How can a small protein cover an oily patch while also satisfying the charged and polar groups around it? That is the problem posed by this site on a polyhydroxyalkanoic acid system protein from Pseudobdellovibrionaceae, where exposed leucines and prolines lie among lysines, an arginine, aspartates and a glutamine. The binder is an 85-residue helical miniprotein. All structures and outcomes here are computational predictions, not measurements, and would need to be confirmed by experiment.

Target sequence: MPKVTIDHKSTLSPQDAFAKIKTFFESDQDIRRLDPNLTCSFVEAQLRGKATGKQFKADISVSGVGAGSLVNVVVDLPLLLTPLKGKIQETIQKKLSKYVT

Starting binder sequence: NSFAKLDRFSILSILEWLYEEMKDDPELLEKVYEFLEGAREYFEGSEEKRENPAFFRELERWMENPPRNREELKEMIEALRRRLQ

Predicted complex (target, then binder):
């Protein structure tokens, strides 16, 4: 199974970064265009989340690094999306850079 | 569990995503081609194809004569959407 792993450093606190990424996964129209059936669950106390759809599944975690944070997103893709793996990775990286500064 | 089997809704969603996400990207049509050729191995001989012949006949027609620009990709998407029924 192809996997996309994104590690994104942020200057935001872990709690603030988590809030931003939660909002991204819950409301972003571009990600929902890719997978309209996407459902999300988040555990704020653990700074962890999951997004599950027909096209992909994502595991999200946020941890502290100095005064900032590290956002880790691991996406599991079906084999049929292998040709798009790089574009999906680029899209997620761009969104994280935009929303989780 | 794993991902749902490939179905016509998933194919269309991915094409629509490419159409919007890569609207200014010169590699748009190449990525559409790569996706569809990879997807062929998954839908050929599948129950989804057998149960939805109009959709997959239309899809294969477009794969034989691919869209030459973004406007033709939109035409393809609309034609496939009409076949979701």
């Amino acid at each position: 199974m192809p996997k996309v792993t994104i590690d994104h450093k942020s200057t935001l606190s872990p709690q603030d970064a988590f809030a931003k990424i939660k909002t991204f996964f819950e409301s972003d129209q571009d990600i929902r265009r890719l997978d309209p059936n996407l459902t999300c669950s988040f555990v704020e106390a653990q700074l962890r989340g999951k997004a599950t759809g027909k096209q992909f599944k994502a595991d999200i975690s946020v941890s502290g690094v100095g005064a900032g944070s590290l956002v880790n997103v691991v996406v599991d893709l079906p084999l049929l999306l292998t040709p798009l793996k790089g574009k999906i990775q680029e899209t997620i990286q761009k969104k994280l850079s935009k929303y989780v500064t | 569990n794993s991902f749902a089997k490939l179905d016509r809704f998933s194919i269309l969603s991915i094409l629509e995503w490419l159409y919007e996400e890569m609207k200014d990207d010169p590699e748009l049509l190449e990525k559409v081609y790569e996706f569809l050729e990879g997807a062929r191995e998954y839908f050929e001989g599948s129950e989804e194809k057998r149960e939805n012949p109009a959709f997959f006949r239309e899809l294969e027609r477009w794969m034989e004569n691919p869209p030459r620009n973004r406007e033709e990709l939109k035409e393809m998407i609309e034609a496939l959407r009409r076949r979701l029924q």

The binder's N-terminal loop lies by target K54 to K57 and P78. Its first helix runs past target L34, I88 and T91, and its second covers target L80 to L84. Each step makes substitutions in the best design so far and is compared with it.

What happens when the binder takes F3I in its N-terminal loop and S10N in its first helix? The pair is disfavored by the calculation. F3 spreads across target M1, Q55 to K57 and D76 to P78, whereas the smaller isoleucine reaches only P78. N10 also loses the serine's hydrogen bond to target Q55. Either loss could matter, and the starting design stays.

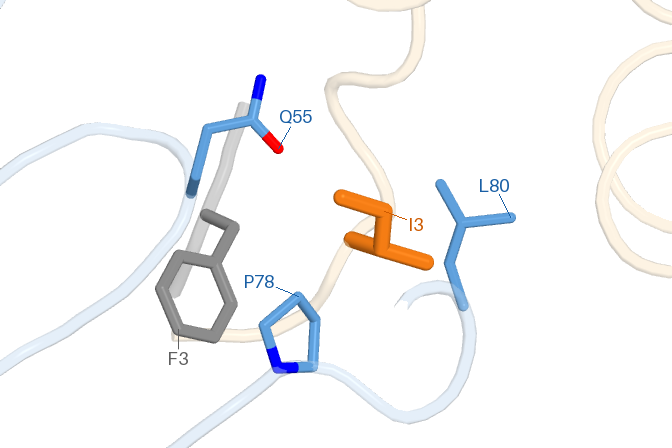
F3I near target Q55, P78 and L80, with the old binder laid onto the new pose, the old side chain gray, the new one orange and target residues blue. The close-ups each come from a single predicted structure, whose polar contacts are dashed; the text counts only contacts that most of the models share.

How do I14V and W17F, both in the first helix, fare? They come out behind in the prediction. V14 keeps target L81 but no longer reaches Q55. W17 spans target R33, L34, K87, I88 and T91, while phenylalanine retains only L34 and I88. Both side chains shrink, probably leaving the surface less well filled, and neither is kept.

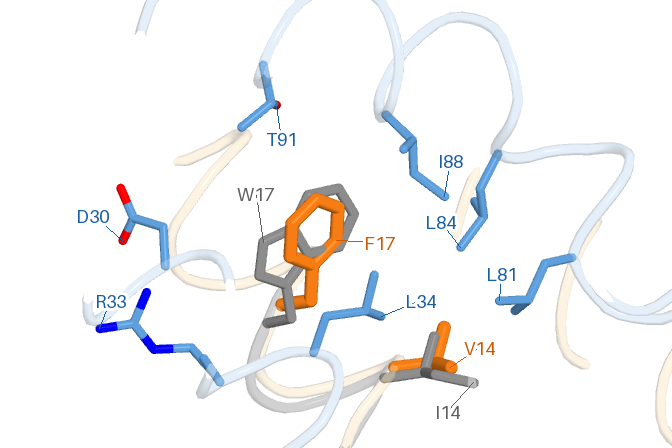
W17F and I14V among target D30, R33, L34, L81, L84, I88 and T91.

What about reversing two charges, with E20K in the first helix and E34K in the second? The change is predicted to be harmless, with no gain. K20 still rests against target R33, now with like charges close together, and K34 still touches target P83. These contacts may depend more on the carbon chains than on their charged tips. The starting design remains the best design so far.

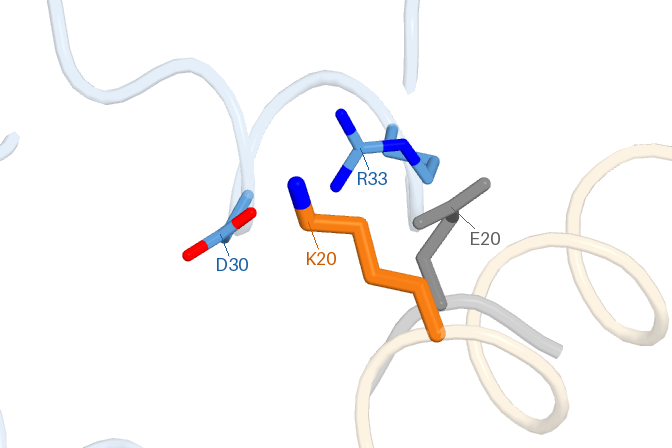
E20K beside target D30 and R33.

What follows from S2N in the N-terminal loop with E34Q? This step is favored by the calculation. S2 only grazes target K57, but N2 makes a backbone hydrogen bond with it. Q34 keeps the contact with target P83, and binder K31 gains a hydrogen bond to that proline's backbone. The new bonds may explain the gain, though the substitutions cannot be credited separately. Both are carried forward.

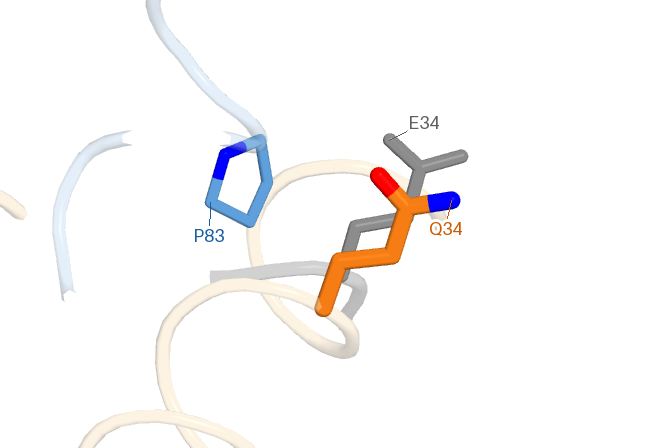
E34Q next to target P83.

How does the design respond to L6Q in the loop and S13N in the first helix? It comes out ahead in the prediction. L6 offers only a nonpolar contact with target L80. Glutamine keeps that, adds target P78, and hydrogen-bonds to target Q55 and the backbone of K54. N13 touches target P36 just as serine does.

Some contacts lapse, including binder W17 with target R33, while binder I14 gains target L80. Glutamine's ability to serve both oily and polar neighbors is the likeliest explanation, although it is not tested alone. Both substitutions join the best design so far.

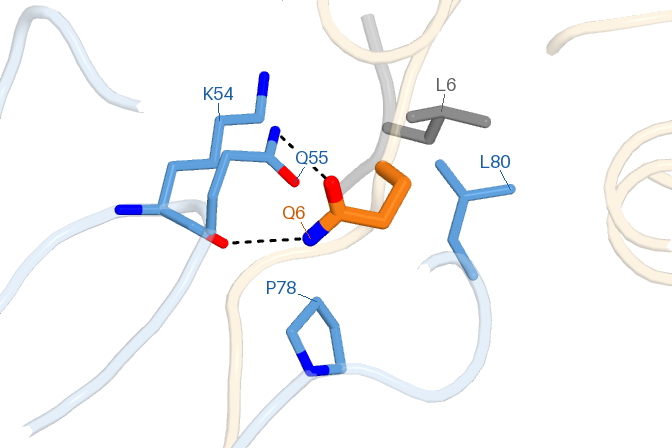
L6Q among target K54, Q55, P78 and L80.

What if N1D, at the binder's very tip, accompanies W17F? The combination is predicted to destabilize the complex. Residue 1 hardly engages the target in either form. F17 holds target L34 but gives up I88 and T91, suggesting that its single ring is too small to bridge these helices. The pair is dropped.

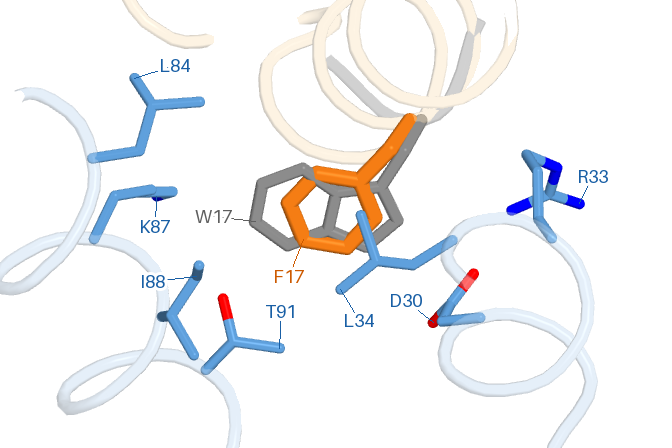
W17F facing target D30, R33, L34, L84, K87, I88 and T91.

What is the effect of K5P in the loop with E21Q in the first helix? The prediction is essentially unchanged. Either residue at position 5 merely brushes target K54. E21 hydrogen-bonds to target T91 but sits near the like charge of target D30. Neutral Q21 removes that repulsion and bonds to D30 instead, leaving T91. The trade may simply balance, and it is not adopted.

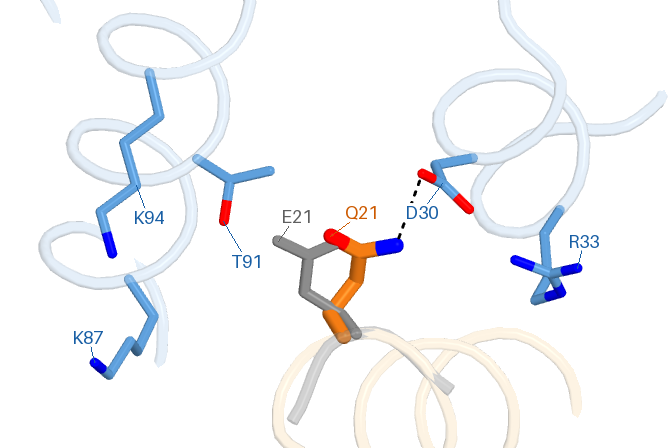
E21Q near target D30, R33, K87, T91 and K94.

And W17F paired with K49R, in the binder's third helix? The calculation disfavors it. Neither lysine nor arginine at 49 has a lasting contact with the target, while F17 again loses target I88 and T91. That points toward the smaller ring as the cause, and the design is left as it is.

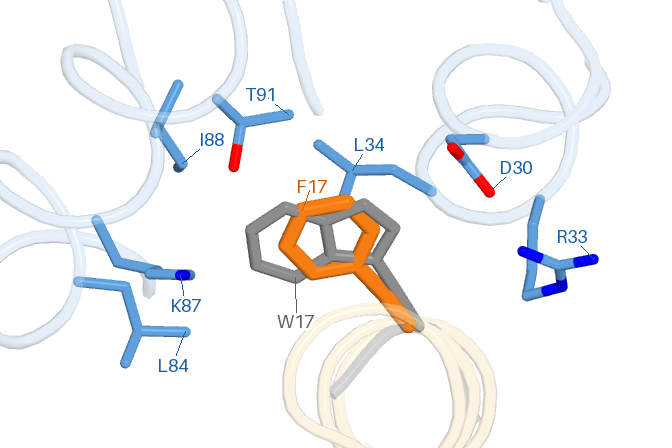
W17F with target D30, R33, L34, L84, K87, I88 and T91 around it.

Where do D7F in the loop and E21D lead? They come out far behind in the prediction. F7 finds target L80 but sacrifices the aspartate's salt bridge with target K54. The shorter D21 exchanges target T91 for a salt bridge with K87 and remains near D30. Binder N2 loses its bond to target K57, and F3 loses target F56 and K57, so a loosened loop may be part of the cost. Both are set aside.

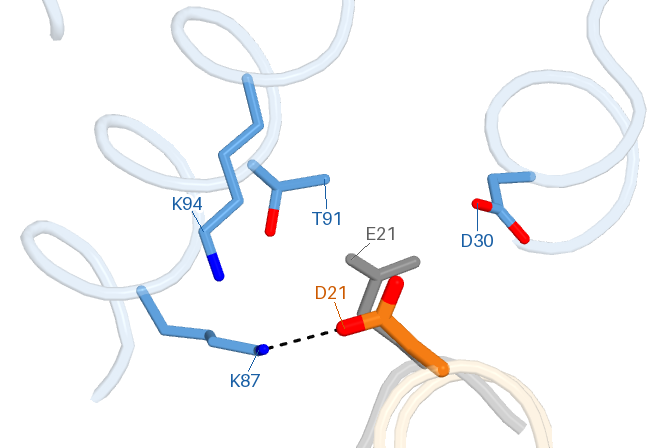
E21D near target D30, K87, T91 and K94.

What do N1D and Q6K do to the N-terminal loop? They are predicted to be very harmful. D1 remains peripheral. K6 preserves the contacts with target P78 and L80 and the bond to the K54 backbone, but loses the bond to Q55. Binder N2 also lets go of target K57. Lysine cannot accept a hydrogen bond as an amide can, and it brings positive charge near target K54, which may explain a poorer fit. Neither is retained.

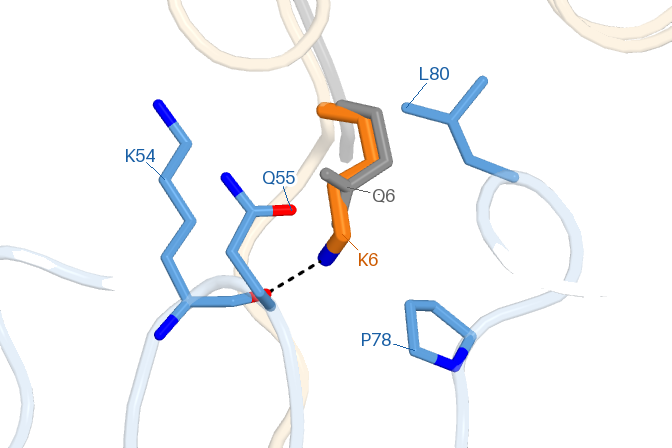
Q6K beside target K54, Q55, P78 and L80.

How does F3S work out alongside N13D? The pair is strongly disfavored by the calculation. Serine touches only target K54, abandoning the ring's broad footprint, while D13 still meets target P36. The hydrogen bonds from binder N2 to target K57 and from binder Q6 to target Q55 also disappear. Disruption across the loop is a plausible cause, but the new charge at 13 could contribute. The step is discarded.

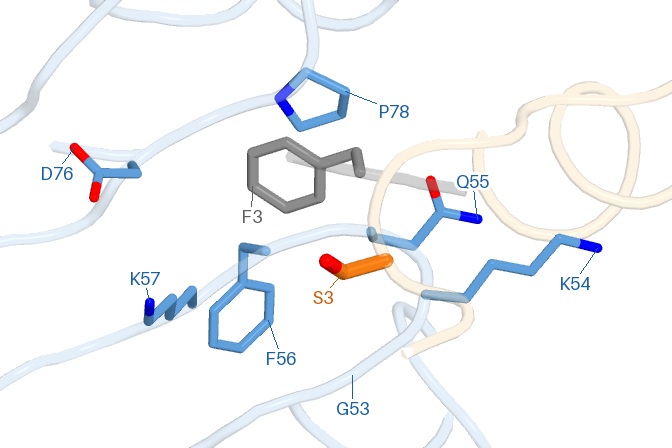
F3S near target G53, K54, Q55, F56, K57, D76 and P78.

What happens when two loop aspartates become tryptophans, in D7W and D25W? The change is predicted to destabilize the complex greatly. The salt bridges from D7 to target K54 and from D25 to target K87 both vanish. W7 leans on target L80, but W25 finds no stable partner. The binder shifts, and its N2 and F3 lose target K57. Bulk appears a poor replacement for these charge pairs, so the aspartates stay.

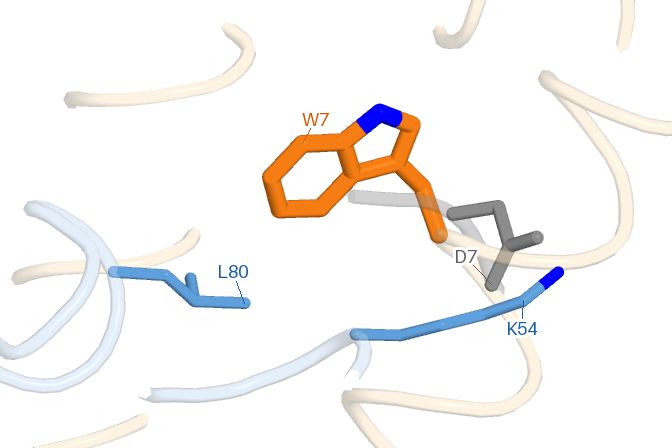
D7W beside target K54 and L80.

What does the first helix make of F9E with W17F? This version comes out behind in the prediction. Position 9 has no persistent target contact before or after, and F17 once more keeps only target L34. A new contact between binder E16 and target R33 does not appear to compensate. The same shortfall with different partners strengthens the case for tryptophan, which stays.

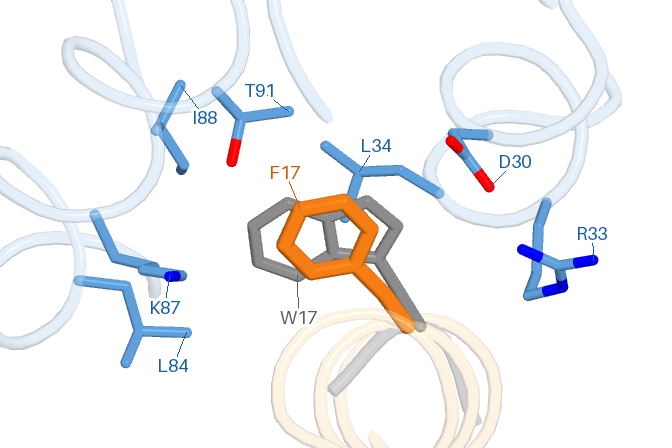
W17F set against target D30, R33, L34, L84, K87, I88 and T91.

How are K5Y in the loop and M22L in the first helix received? They are predicted to be harmful. Y5, like lysine, only skims target K54, and L22 lies against target K87 as methionine does. The contacts do not explain this result, and neither substitution is kept.

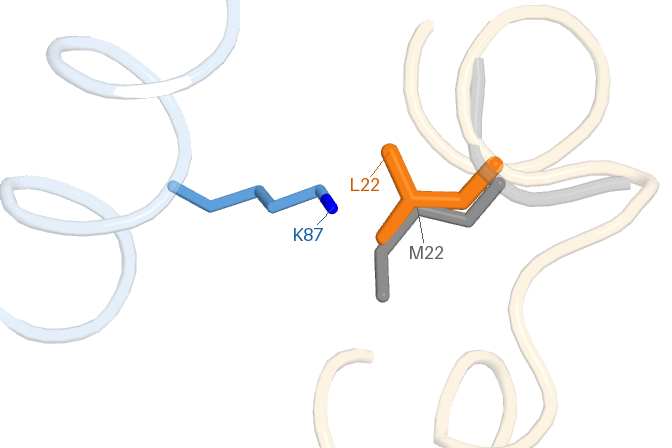
M22L next to target K87.

What about glutamine at both positions 1 and 22, through N1Q and M22Q? The calculation disfavors the pair. Q1 stays marginal. Q22 keeps methionine's contact with target K87 and adds hydrogen bonds to K87 and T91, but binder E21 leaves T91 for a salt bridge with target R33. The new bonds may just displace an existing one, or cost too much in lost hydration. M22 and N1 remain.

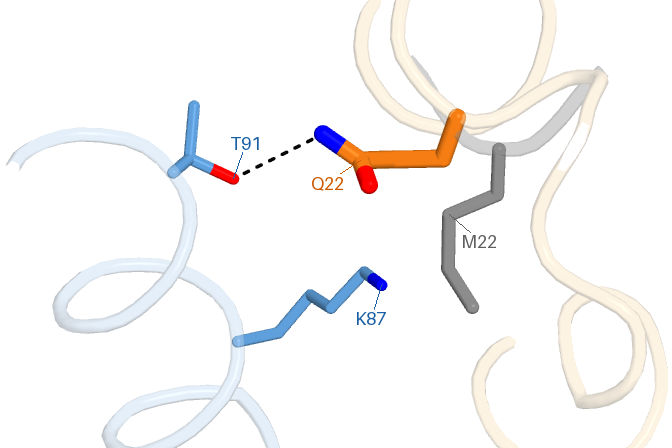
M22Q between target K87 and T91.

What results from making the N-terminus acidic with N1D and F3D? The calculation finds little difference. D1 has no lasting contact, D3 only grazes target M1, and binder N2 loses its bond to target K57. Binder A4, I14 and E16 pick up target K54, L34 and R33, respectively. Those gains, or attraction to nearby lysines, might offset the missing ring, but the contacts give no clear account. F3 is evidently not indispensable in the prediction, though the best design so far keeps it.

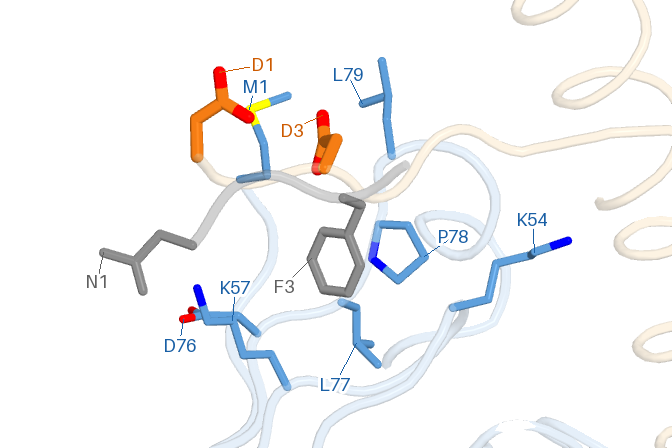
F3D and N1D near target M1, K54, K57, D76, L77, P78 and L79.

How do E20Q and Q34M, one in each contacting helix, compare? They are predicted to be harmless but no help. Q20 rests on target R33 as glutamate does, and residue 34, by now only lightly touching target P83, stays that way as methionine. Both positions again seem tolerant, and the design is unchanged.

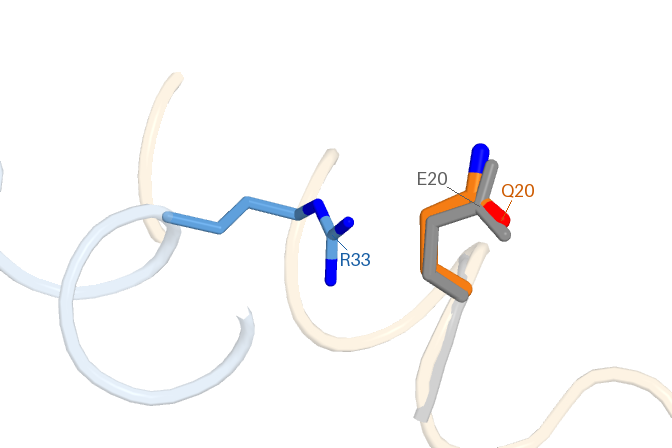
E20Q beside target R33.

What comes of Q6F in the loop with E16K in the first helix? The pair falls far behind in the prediction. F6 lies against target Q55, P78, L80 and L81, but its ring cannot make glutamine's hydrogen bonds. Binder I14 and Y42 lose target L80, perhaps crowded out. Residue 16 only brushes target R33 in either form, although lysine brings a like charge. Extra nonpolar contact seems not to repay these losses, and both are rejected.

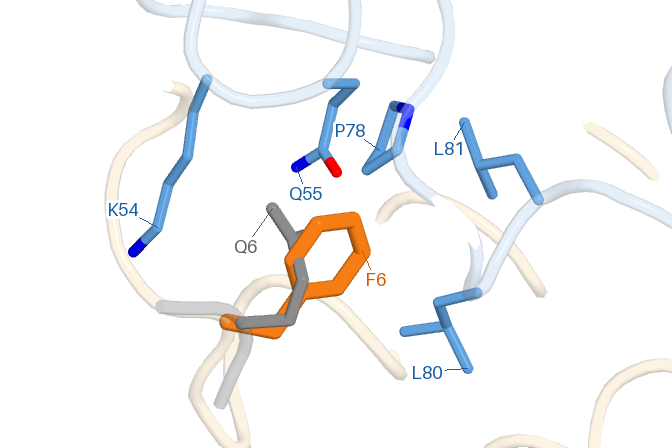
Q6F among target K54, Q55, P78, L80 and L81.

The best design overall carries S2N, L6Q, S13N and E34Q. It comes out far ahead of the start in the prediction, with a confidently modelled interface.

Final binder sequence: NNFAKQDRFSILNILEWLYEEMKDDPELLEKVYQFLEGAREYFEGSEEKRENPAFFRELERWMENPPRNREELKEMIEALRRRLQ

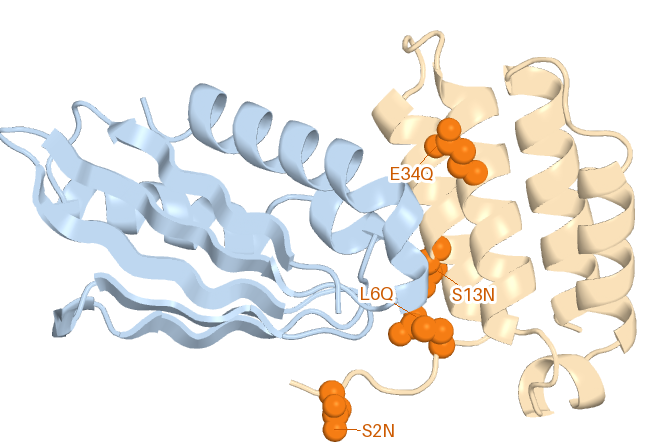
The whole final complex, with the target pale blue, the binder pale orange and the side chains that differ from the start as orange spheres.

For this target, the predictions favor a nonpolar center bordered by well-matched polar groups. Binder position 17 does best with tryptophan, which bridges target L34, I88 and T91 where phenylalanine falls short. Binder I14, L18, F35, Y42 and F43 cover the patch from target L79 to L84, though most of these are never varied. At position 6, the favored designs have glutamine, which covers target P78 and L80 while bonding to K54 and Q55. They also keep aspartates at 7 and 25, facing target K54 and K87, and methionine at 22.

N2 and F3 add contacts around target K57, although an acidic N-terminus does about as well without them. Positions 20 and 34 appear permissive, and 21 tolerates glutamine. The predictions argue against shrinking W17, placing lysine or phenylalanine at 6, or trading the salt bridges for aromatic bulk, bearing in mind that every substitution is judged together with a partner.